Interviewer: The target is a beta-lactamase hydrolase-like protein from Rhodobacterales: MDIRQLTPRYFVAPQIDPSDMEAIRAAGITRILCNRPDAEVPPSHQAEALRAAAEAAGIAFEVQPLTHQTMVPEVIARNRALGADTDDVVLAYCASGTRSTIAWALGQAGRMPGDDIVAAARTGGYDITNIRPALDAPFT

The starting minibinder is: DSELYRWFKENLWPQFTEEEREETEEDFKELFEELEEEAEELNEKELKAFRYIIIAFVGFYLRRYRRGIRESPKEAWEEFLRQ

A model of the two together, with the target as the first chain:
């Protein structure tokens, strides 16, 4: 299980499996945020299959698909509302965790220091330094 | 030249060394012909977001190139979208 911490309450990961839910809960995760579009995965890993497994394990499950064309301010704001503006401990996932990390970073832009955003992503293993200039003003 | 390619040349191309530009310019022009077609389908908000994704992609491409990976920009773009 490859859970990567960005902040105390926000984690990202590559694609997860329905069989991971007990380990995810044992790690302290209380909400999963699915950023992976259904078109990218077989039916066994589509959002509804993962939701069923998460809810059976007592984990809340939310869906906000992310593609390279859909990371617009409204989508990023909803992603932030579901993942960052909550008391839950959140695990967001996509294919490798990269989209989840970029979407988180854009949501935080102008709300925390840009250097801290880049450092948090790097702690999780994601290098987003090229978008550093975009992080000084609110994206949303 | 398209507006998206001109924006790339003005804003992101300076991150490349002269040698990197010489080695990759034609391949980036080909990639941006495809990206411009995609951009024509986008409204203003989507285009702004798309440009930030391209910014992140250029970082991804250059890190791999400088580590010795020799993939075309188009191959790297497709790999980046899978991330």
């Amino acid at each position: 299980m490859d859970i990567r911490q960005l902040t105390p309450r926000y984690f990202v990961a590559p694609q997860i499996d329905p069989s991971d839910m007990e380990a995810i809960r044992a790690a302290g995760i209380t909400r999963i945020l699915c950023n992976r579009p259904d078109a990218e995965v077989p039916p066994s890993h589509q959002a509804e299959a993962l939701r069923a497994a998460a809810e059976a394990a007592g984990i809340a499950f939310e869906v906000q698909p992310l593609t390279h064309q859909t990371m617009v301010p409204e989508v990023i704001a909803r992603n932030r509302a579901l993942g960052a503006d909550t008391d839950d401990v959140v695990l967001a996932y996509c294919a490798s965790g990269t989209r989840s990390t970029i979407a988180w970073a854009l949501g935080q832009a102008g709300r925390m220091p840009g250097d801290d955003i880049v450092a948090a992503a790097r702690t999780g293993g994601y290098d987003i330094t090229n978008i550093r200039p975009a992080l000084d003003a609110p994206f949303t | 030249d398209s507006e998206l390619y001109r924006w790339f040349k003005e804003n992101l191309w300076p991150q490349f060394t002269e040698e990197e530009r010489e080695e990759t310019e034609e391949d980036f022009k080909e990639l941006f012909e495809e990206l411009e077609e995609e951009a024509e389908e986008l409204n203003e908000k989507e285009l702004k977001a798309f440009r930030y994704i391209i910014i992140a992609f250029v970082g991804f491409y250059l890190r791999r190139y400088r580590r010795g990976i020799r993939e075309s920009p188009k191959e790297a773009w497709e790999e980046f979208l899978r991330q």

Designer: Every structure and binding outcome here is computed, not measured.

Interviewer: What happens on changing the binder's tyrosine 52 to methionine and glycine 59 to methionine?

Designer: Both sit in helix 3, where Tyr52 rests against the target's Ala134 and Phe139, and Gly59 grazes its Asn130. The candidate ranks far lower than its parent, the starting design. It has no reliable placement on the target, and neither mutation can be blamed alone.

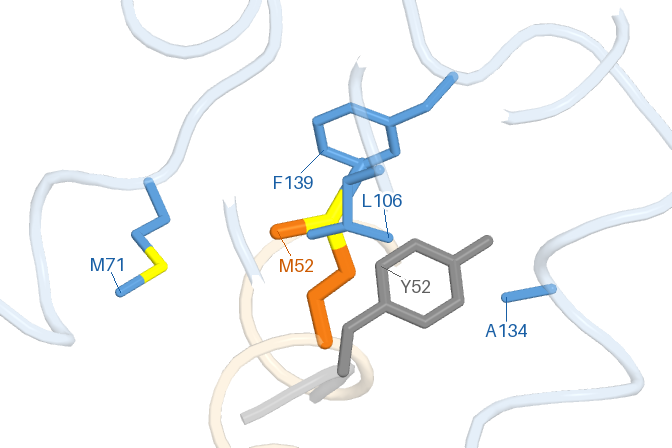
Tyrosine 52 to methionine, with the old side chain gray, the new one orange, and target Met71, Leu106, Ala134 and Phe139 blue. These views use one predicted model apiece and draw its polar contacts as dashes; the description keeps to bonds found in a majority of the models.

Interviewer: And valine 58 to phenylalanine with glutamine 83 to methionine?

Designer: Val58, in helix 3, brushes target Asn130. Gln83, the binder's terminal residue, hydrogen-bonds to the target's Ser96 and leans on its Thr98. Predicted binding is much weaker, with no dependable pose to show what either new side chain does.

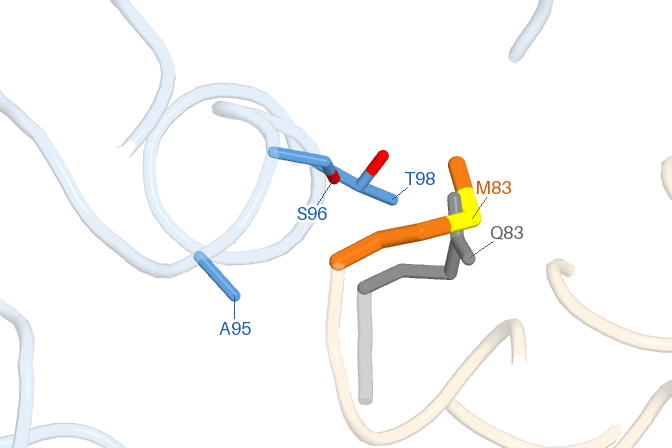
Glutamine 83 to methionine, beside target Ala95, Ser96 and Thr98.

Interviewer: What about lysine 45 to arginine with glutamine 83 to leucine?

Designer: Lys45, in helix 3, forms a salt bridge with target Glu74, while Gln83 holds target Ser96. This is a far poorer predicted binder, and its placement is uncertain. Arginine keeps the charge, whereas leucine's side chain cannot hydrogen-bond, so position 83 is a plausible but unproven cause.

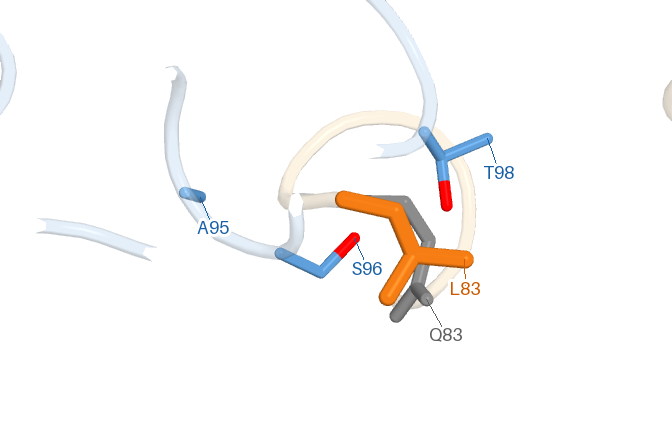
Glutamine 83 to leucine, near target Ala95, Ser96 and Thr98.

Interviewer: How does arginine 82 to glutamate fare?

Designer: Arg82, in helix 4, only skims target Ala95. The candidate underperforms badly in silico and finds no convincing pose. Reversing the charge may upset the electrostatics around the binder's tail.

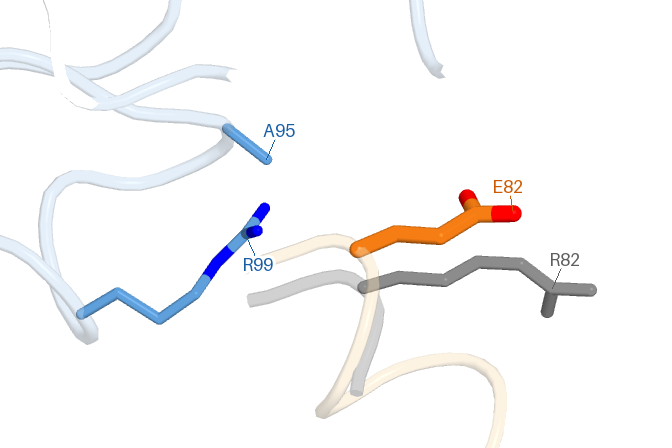
Arginine 82 to glutamate, with target Ala95 and Arg99.

Interviewer: And arginine 82 to isoleucine?

Designer: The same light contact with target Ala95 is at stake. This too ranks far lower, without a trustworthy pose. Since neutral and acidic replacements both suffer, arginine's positive charge or long reach may matter.

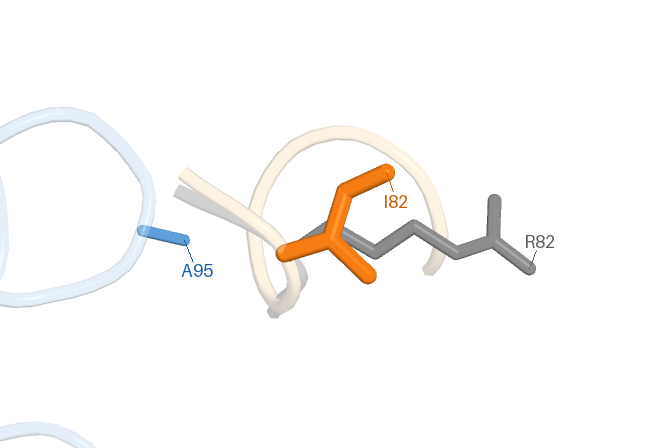
Arginine 82 to isoleucine, beside target Ala95.

Interviewer: What does glutamine 83 to methionine do alone?

Designer: Gln83 bonds to target Ser96 through both backbone and side chain. The candidate is expected to be a much weaker binder. Its contacts are uncertain, but methionine is similar in length, which suggests that this target loop favors the polar amide.

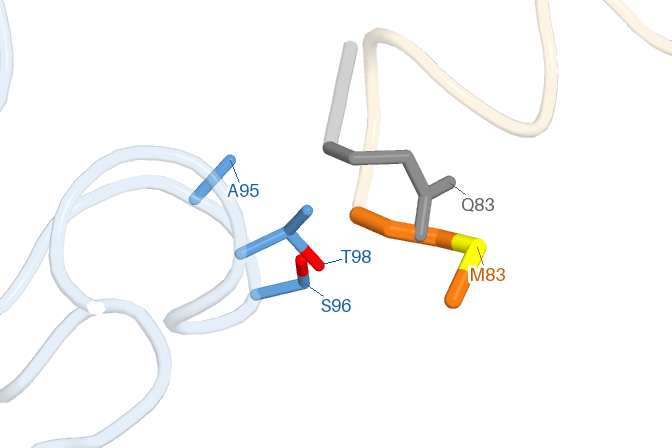
Glutamine 83 to methionine, with target Ala95, Ser96 and Thr98.

Interviewer: What about tryptophan 77 to leucine?

Designer: Trp77, in helix 4, lies against target His68. Predicted binding is weaker. No reliable pose emerges, though a broad aromatic ring probably covers histidine better than leucine can.

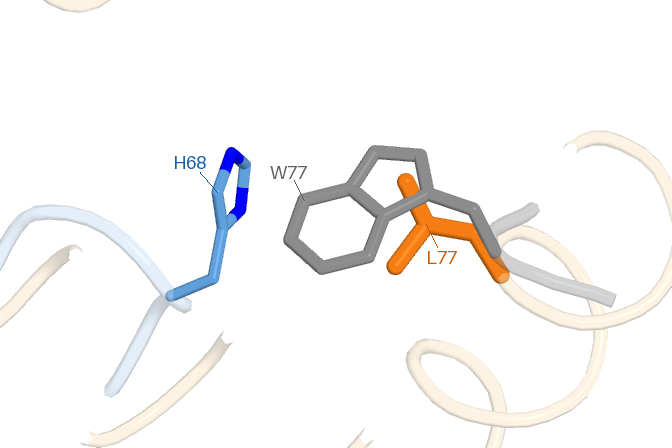
Tryptophan 77 to leucine, laid onto the parent's pose beside target His68.

Interviewer: And glutamate 79 to arginine?

Designer: Glu79, also in helix 4, has no lasting contact with the target. The candidate ranks far lower. Its placement is unresolved, and the contacts don't explain the loss.

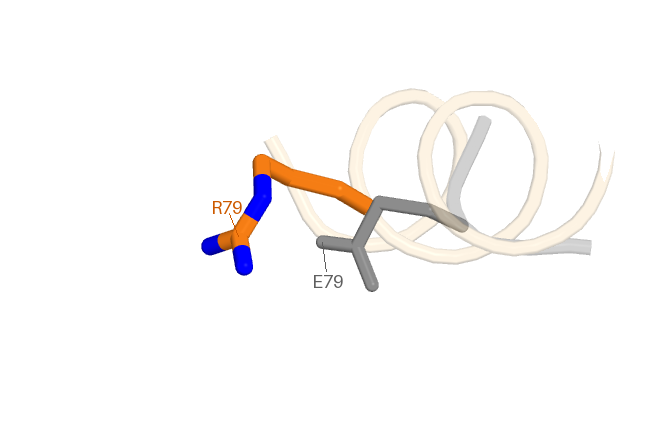
Glutamate 79 to arginine, with no target residue close enough to draw.

Interviewer: What comes of leucine 81 to proline?

Designer: Leu81 is another helix 4 residue resting on target His68. The result is a poorer predicted binder with no settled pose. Proline lacks the backbone hydrogen that helices use for bonding, so it may distort this turn.

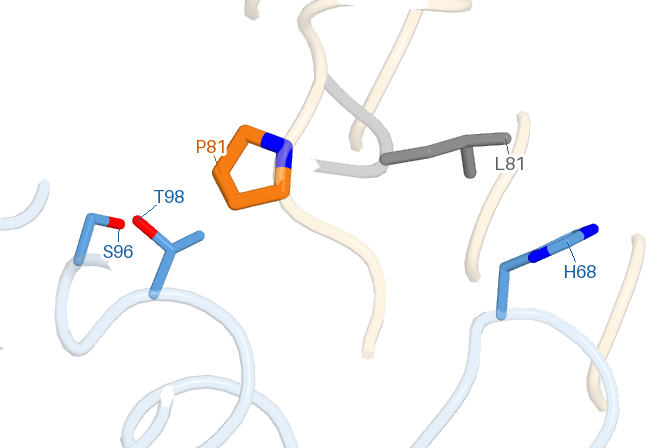
Leucine 81 to proline, laid onto the parent's pose near target His68, Ser96 and Thr98.

Interviewer: How about isoleucine 53 to leucine?

Designer: Ile53 meets target His68 from helix 3. Predicted binding is far weaker, and no clear pose results. The two side chains differ only in branching, so this spot seems sensitive to shape.

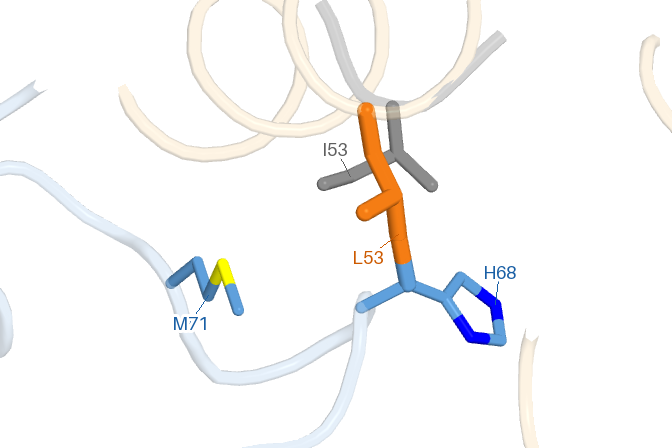
Isoleucine 53 to leucine, beside target His68 and Met71.

Interviewer: And isoleucine 55 to serine?

Designer: Ile55, in helix 3, presses against target Asn130 and Ile131, and its backbone hydrogen-bonds to that asparagine. This candidate ranks far higher and becomes the parent. Ser55 keeps the backbone bond but gives up the packing, and binder Leu42 leaves target Gln69. Lost contacts don't explain a gain, but a small polar residue may sit more comfortably beside the asparagine.

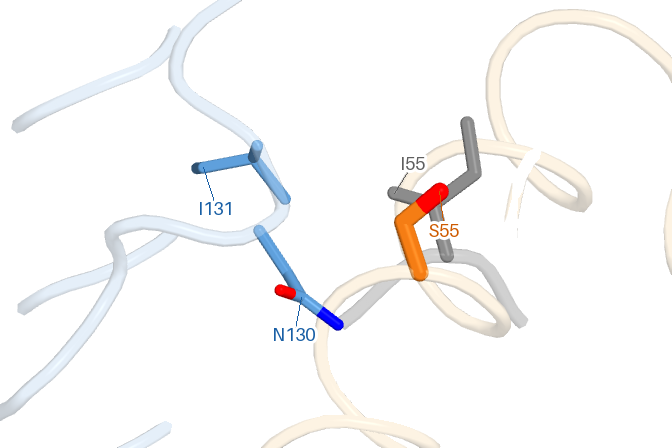
Isoleucine 55 to serine, with target Asn130 and Ile131.

Interviewer: What about tyrosine 52 to glutamine with phenylalanine 80 to leucine?

Designer: Tyr52 covers target Ala134 and Phe139, while Phe80, in helix 4, lightly touches target Thr98 and Ile102. The pair greatly underperforms the new parent in silico and has no credible placement. Polar glutamine may suit that hydrophobic patch poorly, though the mutations aren't separated.

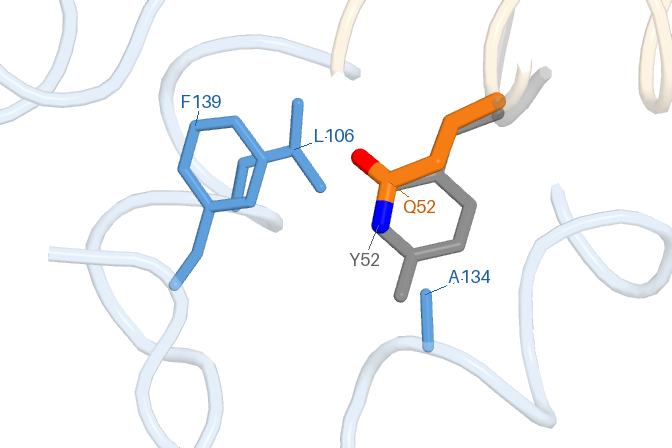
Tyrosine 52 to glutamine, near target Leu106, Ala134 and Phe139.

Interviewer: How does isoleucine 53 to glutamine fare?

Designer: In this parent, Ile53 contacts target His68 and Met71. The candidate is a better predicted binder and is carried forward. Gln53 both lies against target His68 and hydrogen-bonds to it. The backbone of binder Phe80 also bonds to that histidine, and binder Lys45 reaches target Pro73. Giving the histidine polar partners probably helps.

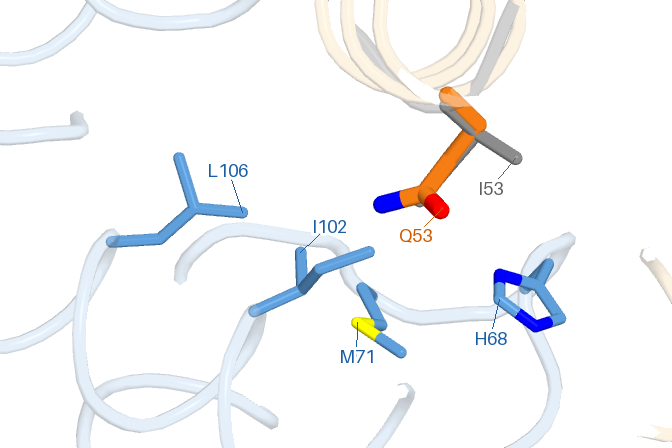
Isoleucine 53 to glutamine, among target His68, Met71, Ile102 and Leu106.

Interviewer: And glutamine 53 to phenylalanine?

Designer: That replaces the amide bonded to target His68. Predicted binding is much weaker. Phe53 touches target His68 and Met71 without the hydrogen bond, and binder Phe80 loses its hold on the histidine. Binder Glu38 gains bonds to target His68 and Gln69, but these apparently cannot compensate.

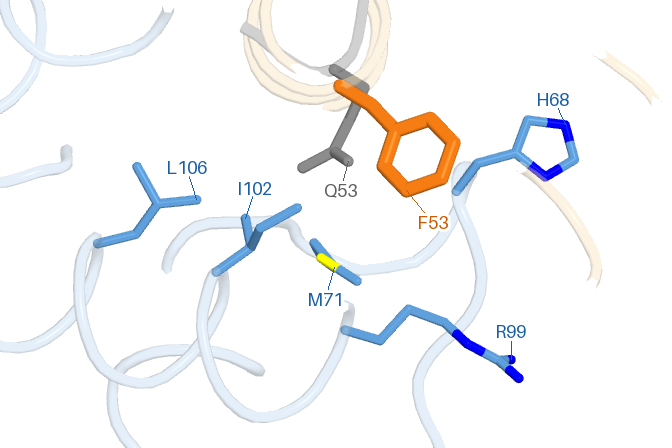
Glutamine 53 to phenylalanine, among target His68, Met71, Arg99, Ile102 and Leu106.

Interviewer: What about glycine 59 to serine with arginine 63 to leucine?

Designer: Gly59 just reaches target Asn130. Arg63, further along helix 3, lies against target Asp127, forming a salt bridge and a hydrogen bond to its backbone. The candidate ranks lower. Ser59 touches the aspartate and bonds to the asparagine, which binder Leu12 now also meets, but Leu63 makes no stable contact. Losing the charge pair may outweigh those additions.

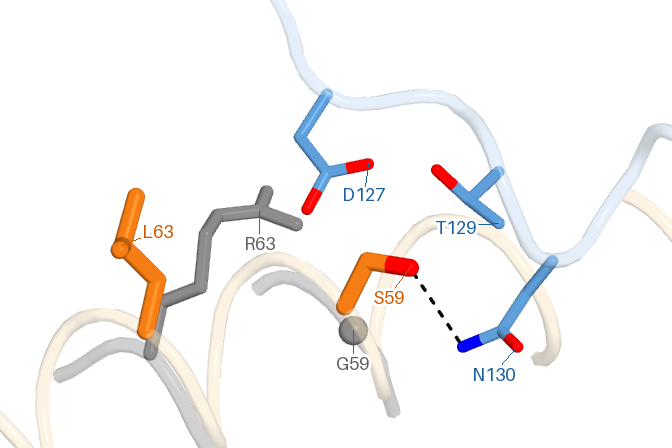
Glycine 59 to serine and arginine 63 to leucine, with target Asp127, Thr129 and Asn130.

Interviewer: And glutamate 38 to phenylalanine with tyrosine 52 to isoleucine?

Designer: Glu38, in helix 2, only grazes target Gln69 in this parent, and Tyr52 sits on target Ala134 and Phe139. This is expected to be a stronger binder, and it becomes the parent. Phe38 settles against the glutamine, while Ile52 keeps tyrosine's partners and adds target Leu106 and Ile131. A branched nonpolar side chain may fit that patch better, but either mutation could supply the gain.

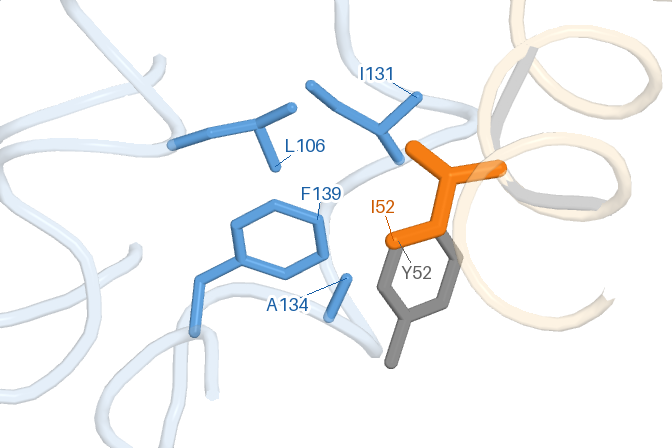
Tyrosine 52 to isoleucine, with target Leu106, Ile131, Ala134 and Phe139.

Interviewer: What comes of alanine 49 to arginine with leucine 81 to threonine?

Designer: Ala49, in helix 3, sits against target Val72, and Leu81 against target His68 and Gln69. The candidate is a far poorer predicted binder. Arg49 instead reaches target Pro73, Phe139 and the Thr140 backbone, while Thr81 scarcely meets leucine's partners. Binder Glu46 loses target Val72, and binder Ile52 loses target Leu106. Crowding at 49, thinner packing at 81, or both could be responsible.

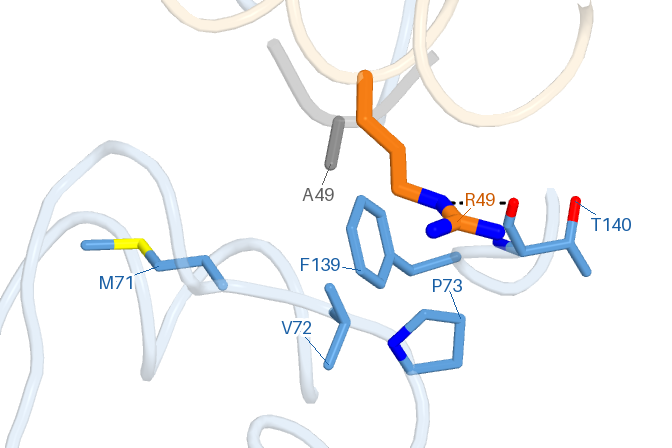
Alanine 49 to arginine, near target Val72, Pro73, Phe139 and Thr140.

Interviewer: How about glutamate 46 to aspartate?

Designer: Glu46, in helix 3, leans on target Val72. The candidate ranks about level, so the parent stays. Asp46 keeps that contact, which may be why shortening is tolerated. Binder Lys45 and Ala49 pick up target Thr140 and Phe139, respectively, without evident benefit.

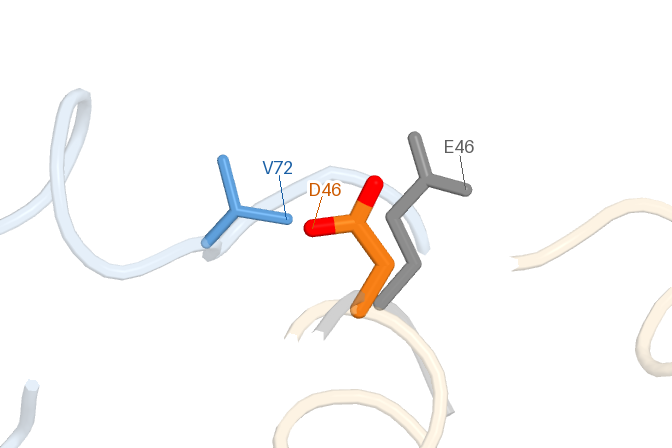
Glutamate 46 to aspartate, beside target Val72.

Interviewer: And lysine 48 to leucine?

Designer: Lys48, in helix 3, hydrogen-bonds to the backbone of target Thr140. Predicted binding is essentially unchanged, and the parent is kept. Leu48 has no persistent target contact, suggesting that the bond contributes little.

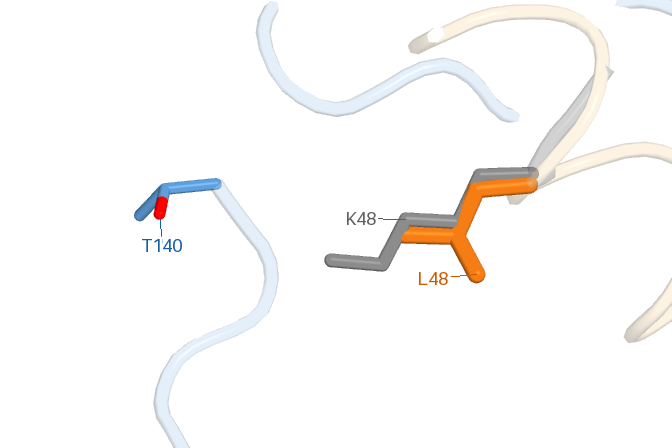
Lysine 48 to leucine, beside target Thr140.

Interviewer: Which design ranks highest overall?

Designer: The one combining isoleucine 55 to serine, isoleucine 53 to glutamine, glutamate 38 to phenylalanine and tyrosine 52 to isoleucine. It ranks far above the start, with a confidently predicted interface.

Its sequence is: DSELYRWFKENLWPQFTEEEREETEEDFKELFEELEEFAEELNEKELKAFRIQISAFVGFYLRRYRRGIRESPKEAWEEFLRQ

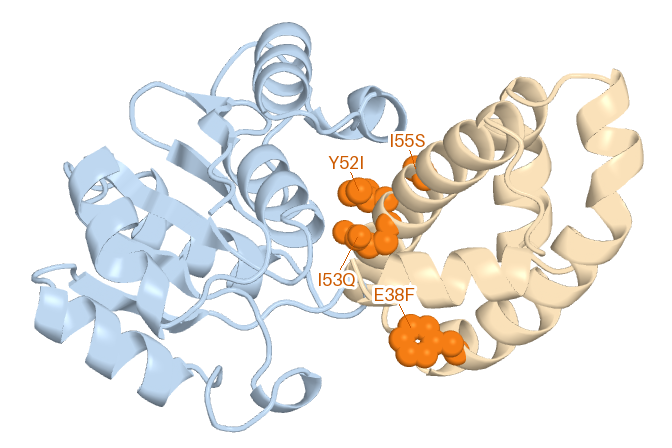
The whole final complex, with the target pale blue, the binder pale orange and side chains that differ from the start as orange spheres.

Interviewer: So what does this target want from a binder?

Designer: The predictions favor an interface carried mainly by helices 3 and 4. Target His68 is best served by hydrogen bonds from binder Gln53 and the Phe80 backbone, with Leu81 alongside. Near target Asn130, which binder Gln15 also bonds to, small polar Ser55 is strongly preferred to isoleucine. At target Ser96, the binder's Gln83 amide is favored.

Paired mutations give less certain support to nonpolar Ile52 on the hydrophobic patch around target Phe139, Phe38 against target Gln69, small Ala49 at target Val72, and positive Arg63 opposite target Asp127.

The predictions argue against leucine or phenylalanine at binder position 53, methionine or leucine at 83, leucine at 77 and proline at 81. They also favor keeping binder Glu79 and Arg82, despite their having little or no target contact, whereas aspartate at 46 and leucine at 48 are tolerated.